Biochemist: Which surface of the target does this binder cover?

Structural biologist: The target is a DUF7210 domain-containing protein from Fusobacteriaceae. The 77-residue minibinder pairs its first strand with an exposed target strand and lays its first helix over a neighbouring hydrophobic patch bordered by aspartates. All structures and binding changes here are computed, not measured.

Biochemist: The target sequence is: MKKCKVKITAIEYKGKIYKPGEIIQLDDKDAEDLIKSDFVTEIKSQFQEEKTPEELAFEKRRKELDDLNISELKEIAEDMDLELKVTRKAEIIEVIIEAEDEL

The starting binder is: QLAGYDIKIYFEIGGYFLVFAASKNGNVAARIRRLPGAVLSPEVRREMRDLISRFRRFVLLRNGSLEEFDALEREIN

Modelled complex:
Amino acid sequence: MKKCKVKITAIEYKGKIYKPGEIIQLDDKDAEDLIKSDFVTEIKSQFQEEKTPEELAFEKRRKELDDLNISELKEIAEDMDLELKVTRKAEIIEVIIEAEDEL
Amino acid sequence: QLAGYDIKIYFEIGGYFLVFAASKNGNVAARIRRLPGAVLSPEVRREMRDLISRFRRFVLLRNGSLEEFDALEREIN
């Protein structure tokens, strides 16, 4: 299966209609044929590979904080003198990351 | 299940409606319908030729027959 973007013509595939600009999931053979005939463009994960070093550092830090429990995250926020108005783990992590970036 | 067309491509330009259909077995169909008020301007003709060329390449990649497309190309030219 490959993820592709429909170019200029509507495509009906396996009973579903996809308009220009929409994302279509194609079997590998169908994708190859439609790409080579220029009806779709393959969507690759290259944008993830082109992330800046700064973006990679944020992702690494976010992963590190996610390994901690909520009590440990609150302790980090307290050490930074942060007022937590959020209760969900992911939101707490973002508050910490934002504060760290300001330093 | 009965064999049929797996992929259909629809395009409308200048009052012309084009449908290209293909199956995994290489069966193909091409249809063109002229709507009321259609104008075959040089721009419309060029766009239709481009679309036919793209689908012709698709058919060749599937080792399909080009017979119907030769007839359609004559109609547009």

Each round ranks a variant against the reference, the best design so far. First come I9L and F58L. Binder strand residue Ile9 touches target Thr9 and Phe39, and helix residue Phe58 touches target Asp33 and Leu34. Are these mutations likely to strengthen binding?

Structural biologist: Yes, likely, and this becomes the reference. Leu9 meets target Ile11 and Phe39, while Leu58 keeps the ring's partners. Binder Ile7 also reaches target Leu34, and binder Leu51 target Thr9. The surfaces may nest more closely, though neither mutation can be credited alone.

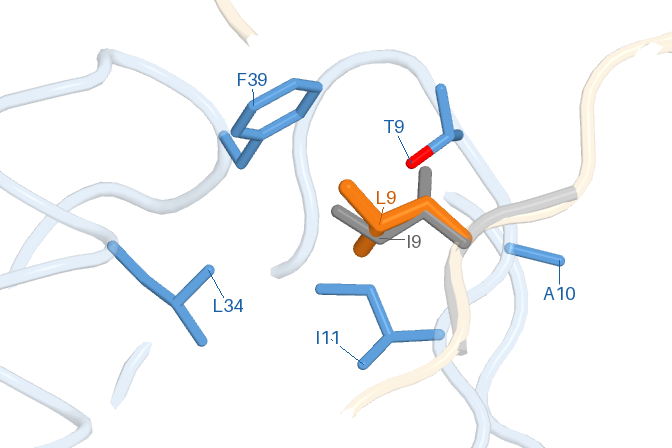
I9L beside target Thr9, Ile11 and Phe39, with the old side chain gray, the new one orange and target residues blue. The close-ups each come from a single predicted structure, whose polar contacts are dashed; the text follows the consensus of the predictions, so the two can differ.

Biochemist: Q1S changes a binder loop residue with no lasting target contact. Does it give the target a stronger partner?

Structural biologist: No, a roughly equivalent one is predicted, so the reference stays. Ser1 does not settle against the target either.

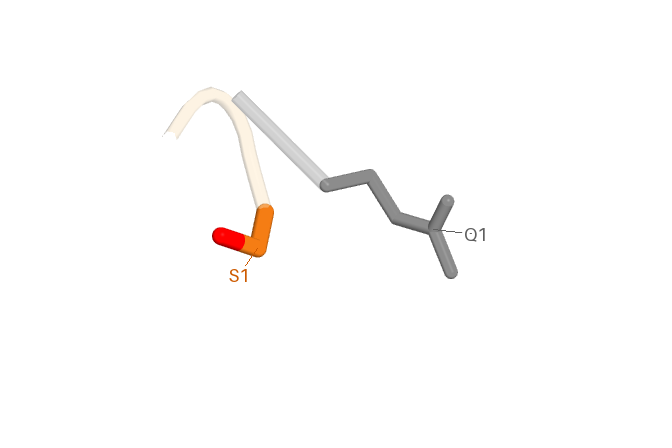
Q1S, with no target residue near enough to draw.

Biochemist: On the binder helix, Leu51 touches target Thr9 and Phe39, and Leu58 target Asp33 and Leu34. Would you expect L51Y with L58Y to help engagement?

Structural biologist: No, they should hinder it greatly. Tyr51 trades target Phe39 for Ile8, and Tyr58 adds a backbone hydrogen bond with target Ser37. Binder Ile7 loses target Leu34, and binder Arg57 stops resting on target Ser37. Two bulky rings may disturb the fit.

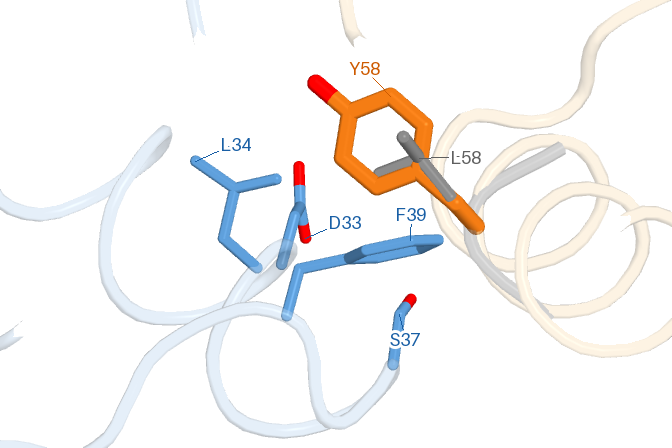
L58Y with target Asp33, Leu34, Ser37 and Phe39.

Biochemist: On the binder strand, Asp6 only grazes target Glu12, Tyr13 and Lys14, while Lys8 pairs backbones and forms a salt bridge with target Glu12. Briefly: D6K plus K8Y, and binding?

Structural biologist: They impair it, by prediction. Lys6 gains salt bridges to target Asp27 and Asp30. Tyr8 keeps the backbone pairing but cannot offset the charge on target Glu12, a loss that may outweigh the gain.

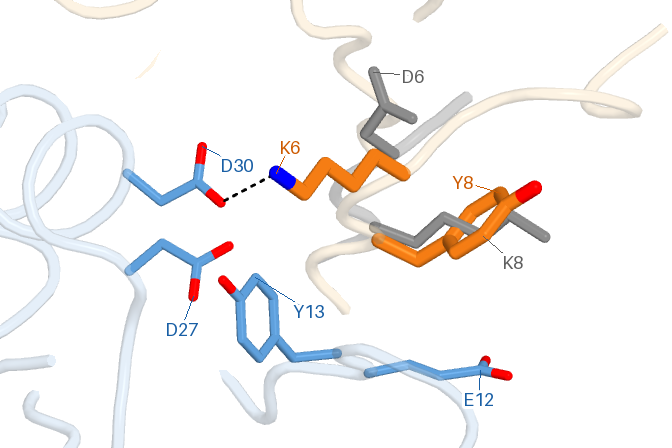
D6K and K8Y with target Glu12, Tyr13, Asp27 and Asp30, the old binder laid onto the new pose.

Biochemist: Binder Leu9 sits against target Ile11 and Phe39. Does L9A leave affinity intact?

Structural biologist: No, predicted affinity drops. Ala9 still touches target Phe39 but misses Ile11, probably leaving hydrophobic space unfilled.

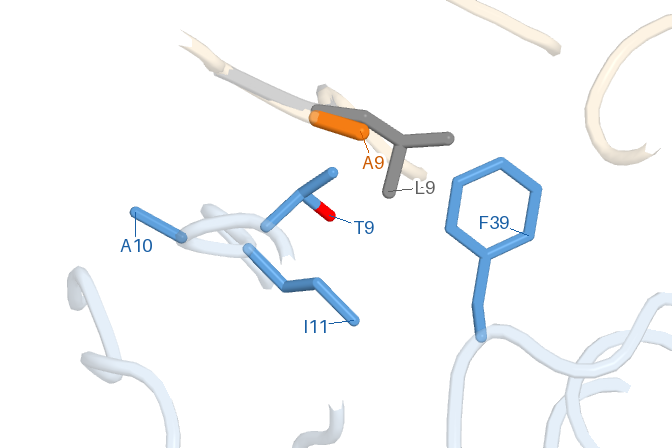
L9A with target Thr9, Ala10, Ile11 and Phe39.

Biochemist: Binder helix residue Arg62 forms salt bridges with target Asp30 and Asp33. Is R62Y likely to strengthen binding?

Structural biologist: No, it probably weakens it. Tyr62 hydrogen-bonds to target Asp30 and leans on Asp33, while binder Ile7 loses target Leu34. A neutral hydroxyl seems a poor substitute for a positive charge between two carboxylates.

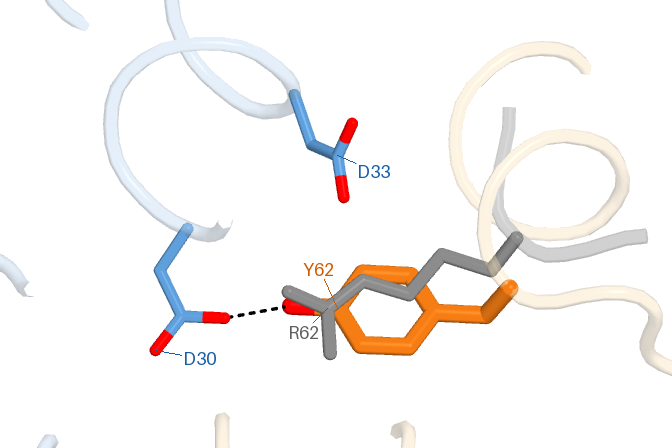
R62Y with target Asp30 and Asp33.

Biochemist: Does R62H, replacing that same bridging arginine, make a stronger partner?

Structural biologist: No, a weaker one is predicted. His62 touches target Asp33 without either salt bridge, and binder Ile7 again loses target Leu34. Histidine is shorter and mostly uncharged, which likely explains it.

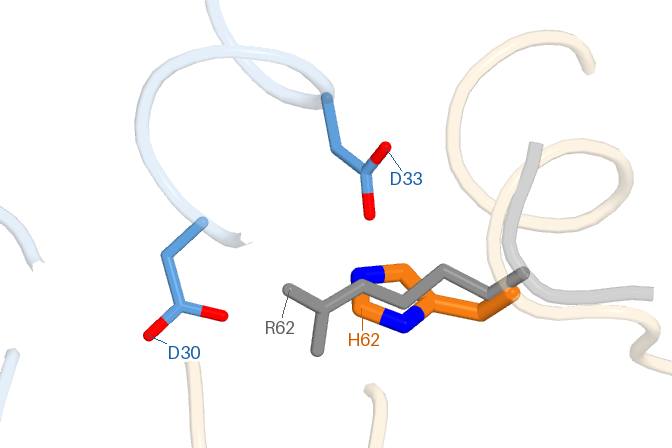
R62H with target Asp30 and Asp33.

Biochemist: Binder helix residue Arg54 lies against target Ile8 and Phe39, near the like-charged Lys7, and holds target Asp38 by a salt bridge and a hydrogen bond to its backbone. Would you expect R54D to help engagement, together with R62A at the arginine bridging target Asp30 and Asp33?

Structural biologist: No, they should hinder it severely. No reliable bound arrangement emerges, so new contacts cannot be described. Removing two positive charges and adding a negative one plausibly clashes with this acidic surface.

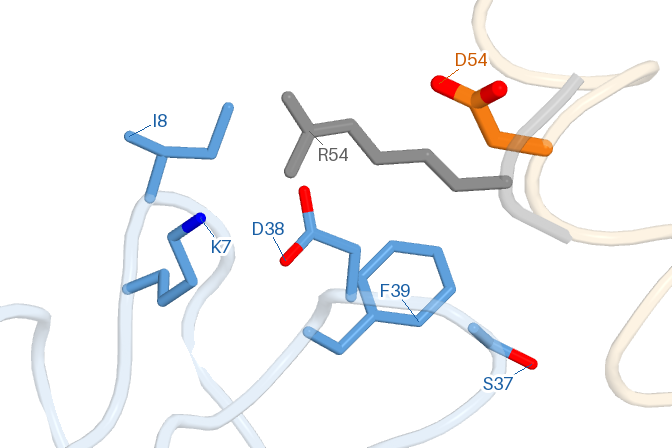
R54D with target Lys7, Ile8, Asp38 and Phe39.

Biochemist: Binder Ile7 nestles against target Tyr13, Asp30 and Leu34, while its neighbour Asp6 merely brushes the target strand. Do D6L and I7W leave affinity intact?

Structural biologist: No, predicted affinity drops sharply, and the binder's placement is too uncertain to assign contacts. Tryptophan may be too large for the isoleucine's niche, though D6L could contribute.

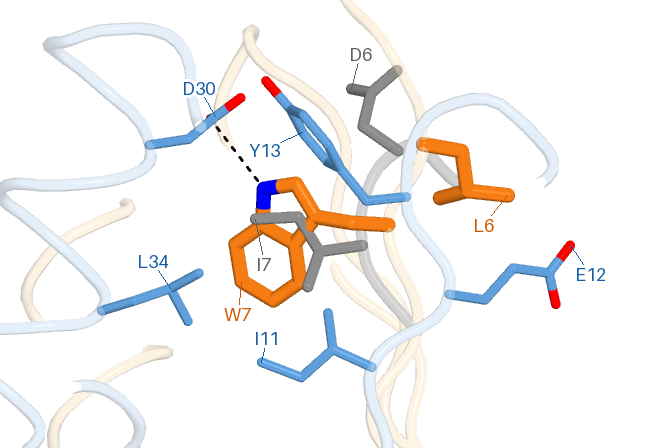
I7W and D6L with target Glu12, Tyr13, Asp30 and Leu34.

Biochemist: Phe69, on the binder's second helix, makes no persistent target contact. Briefly: F69V and binding?

Structural biologist: It improves predicted binding and joins I9L and F58L in the reference. Val69 has no stable target contact either, so the interface does not explain the gain.

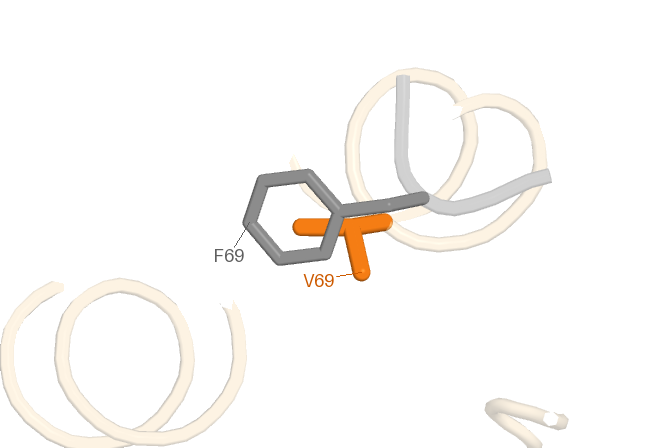
F69V, with no target residue near enough to draw.

Biochemist: Binder Leu61 rests on target Asp33 and Lys36, next to binder Arg62 and its salt bridges. Are L61A and R62N likely to strengthen binding?

Structural biologist: No, they probably weaken it. Ala61 loses target Lys36, and Asn62 offers only a hydrogen bond to target Asp33. Lost charge pairing would fit the other Arg62 variants, and reduced packing may add to it.

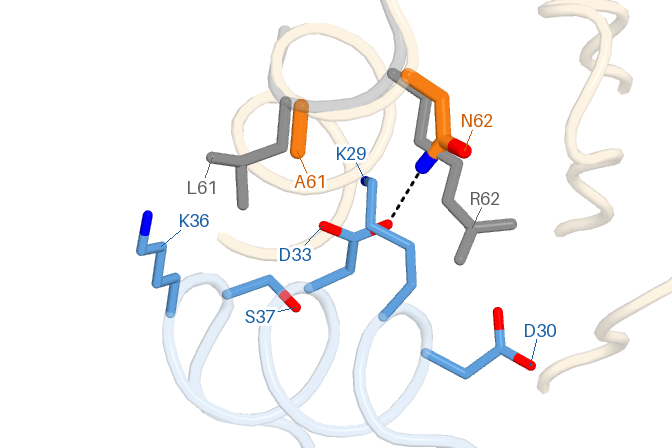
L61A and R62N with target Asp30, Asp33 and Lys36.

Biochemist: Back to binder Ile7, against target Tyr13, Asp30 and Leu34. Does I7H give the target a stronger partner?

Structural biologist: No, a far weaker one is predicted. His7 only skims those residues. A flat, polar ring apparently cannot fill this niche as a branched hydrocarbon does.

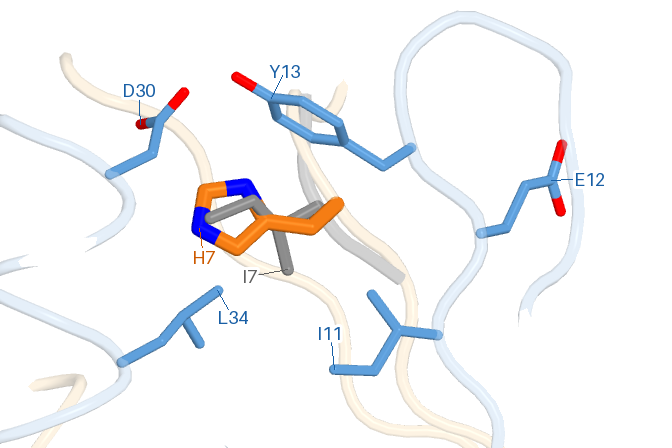
I7H with target Tyr13, Asp30 and Leu34.

Biochemist: Binder Lys8 has its salt bridge to target Glu12, and binder Leu58 now touches target Asp33 and Phe39. Would you expect K8E with L58F to help engagement?

Structural biologist: No, they should hinder it. Glu8 keeps the backbone pairing but puts a negative charge beside target Glu12. Phe58 contacts target Asp33, Leu34 and Ser37, while binder Ile7 loses target Leu34 and binder Leu51 shifts from target Thr9 and Phe39 to Ile8. Repulsion and crowding could both matter.

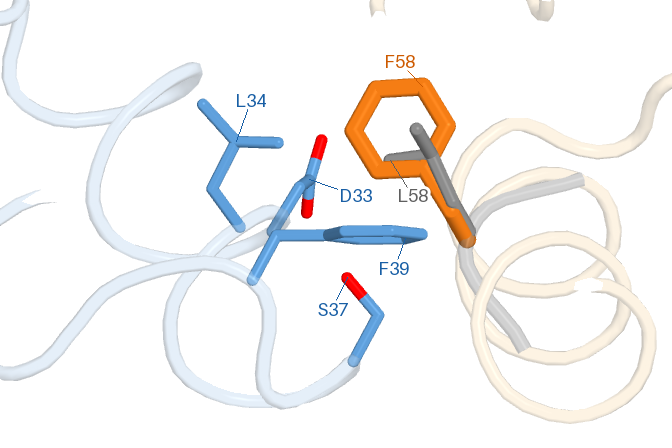
L58F with target Asp33, Leu34, Ser37 and Phe39.

Biochemist: Binder Tyr10 pairs backbones with target Ala10 and hydrogen-bonds to target Glu12. Binder Leu51 touches target Thr9 and Phe39. Briefly: Y10F plus L51P, and binding?

Structural biologist: They are predicted to impair it. Phe10 keeps the pairing and adds a backbone hydrogen bond to target Thr9, but loses the bond to Glu12. Pro51 hardly reaches target Phe39, and proline may distort the helix. Their effects cannot be separated.

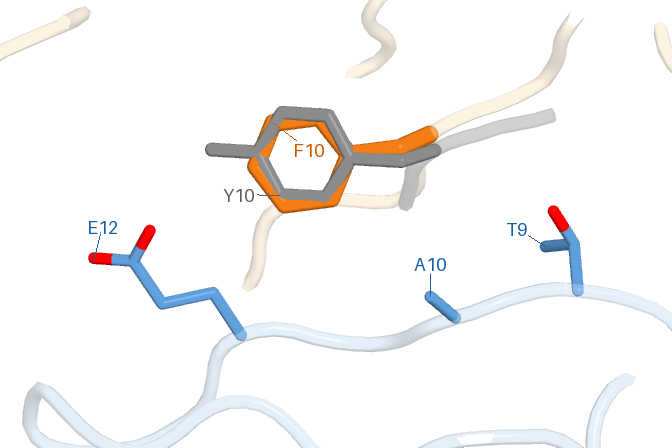
Y10F with target Thr9, Ala10 and Glu12.

Biochemist: L51V replaces that same leucine against target Thr9 and Phe39, and S23D changes a serine on the binder's second strand with no regular target contact. Together, do they leave affinity intact?

Structural biologist: No, predicted affinity actually increases, and both enter the reference. Val51 sits on target Ile8 and Phe39, and binder Phe55 gains contact with target Phe39 as binder Leu58 loses it. Asp23 stays off the interface. The compact valine may let the helix settle better, but an indirect effect of S23D is possible too.

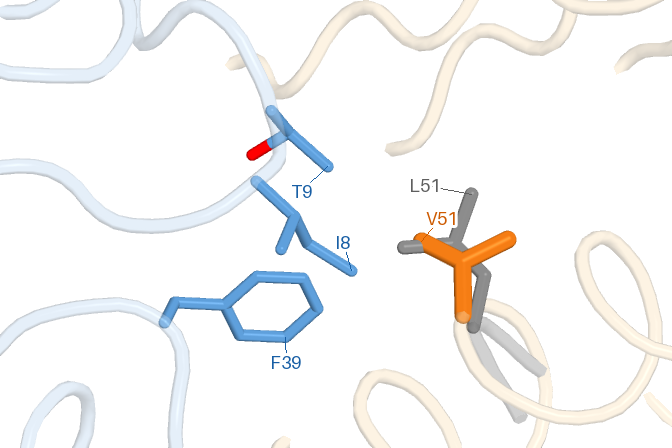
L51V with target Ile8, Thr9 and Phe39.

Biochemist: Binder Arg54 grips both the side chain and backbone of target Asp38. Is R54K likely to strengthen binding?

Structural biologist: No, it probably weakens it. Lys54 keeps the salt bridge but loses the hydrogen bond to the backbone. Binder Val51 and Phe55 also lose target Ile8 and Phe39, respectively. Charge alone seems insufficient, perhaps because arginine's broad guanidinium group can donate hydrogen bonds to more widely spaced partners.

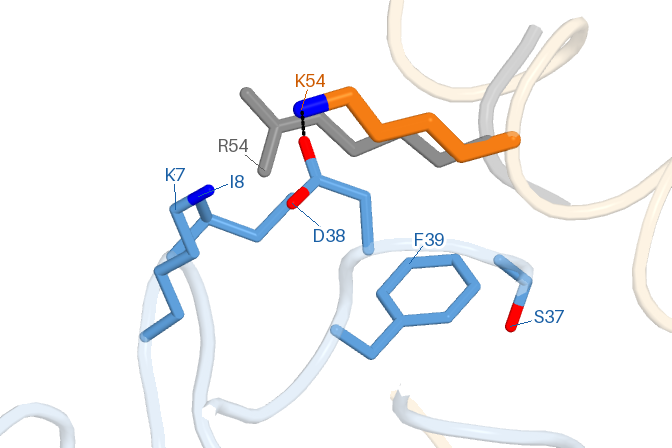
R54K with target Lys7, Ile8, Asp38 and Phe39.

Biochemist: And R54W, at that arginine against target Ile8, Asp38 and Phe39: does it make a stronger partner?

Structural biologist: No, a much weaker one is predicted. Trp54 touches target Ile8 and Phe39 but loses Asp38 entirely, and binder Val51 and Phe55 lose the same contacts as with lysine. Giving up the salt bridge as well may explain the larger drop, despite new backbone hydrogen bonds along the binder strand.

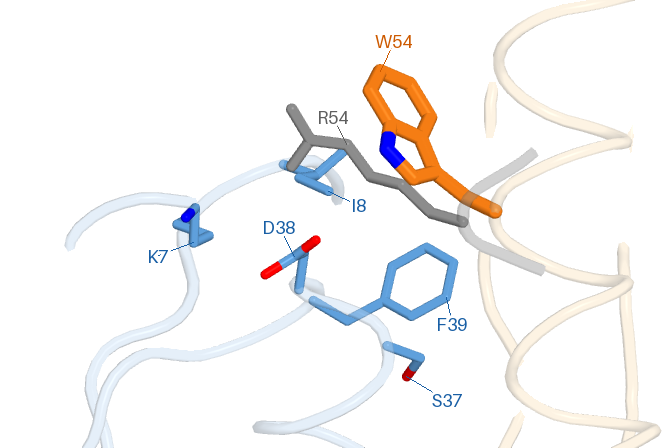
R54W with target Lys7, Ile8, Asp38 and Phe39.

Biochemist: Which design ranks best overall?

Structural biologist: The one carrying I9L, S23D, L51V, F58L and F69V. It ranks far above the start in predicted binding, and its interface is modelled with confidence.

Its sequence is: QLAGYDIKLYFEIGGYFLVFAADKNGNVAARIRRLPGAVLSPEVRREMRDVISRFRRLVLLRNGSLEEVDALEREIN

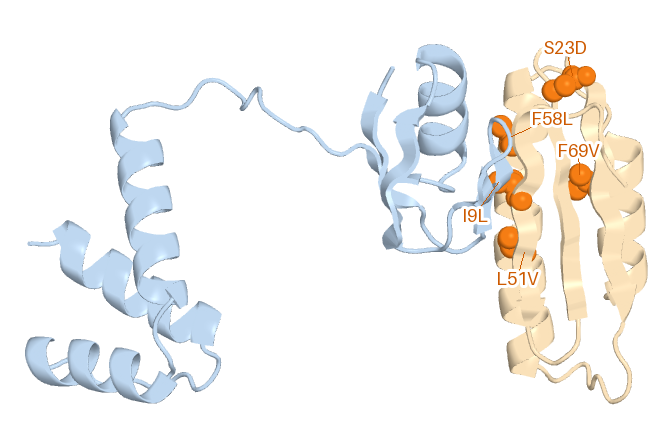
The whole final complex, with the target pale blue, the binder pale orange and side chains that differ from the start as orange spheres.

Biochemist: What does this target want from a binder?

Structural biologist: The predictions favor a binder strand that pairs with target Ala10 and Glu12, with binder Lys8 and Tyr10 also engaging that glutamate's side chain. They favor medium aliphatic side chains alongside: binder Ile7 against target Tyr13 and Leu34, and binder Leu9 against target Ile11 and Phe39.

On the binder helix, they favor Arg54 for target Asp38 and Arg62 for target Asp30 and Asp33. Around these, binder Val51 and Phe55 cover target Phe39, and binder Leu58 and Leu61 rest on target Asp33, though none of these is tested alone. Away from the interface, binder Val69 is favored for reasons that remain unclear.

They disfavor replacing either arginine, putting histidine at binder position 7, or shrinking position 9 to alanine. With less certainty, because the mutations come in pairs, they also argue against tryptophan at binder position 7, losing the positive charge at 8, proline or tyrosine at 51, and aromatic rings at 58.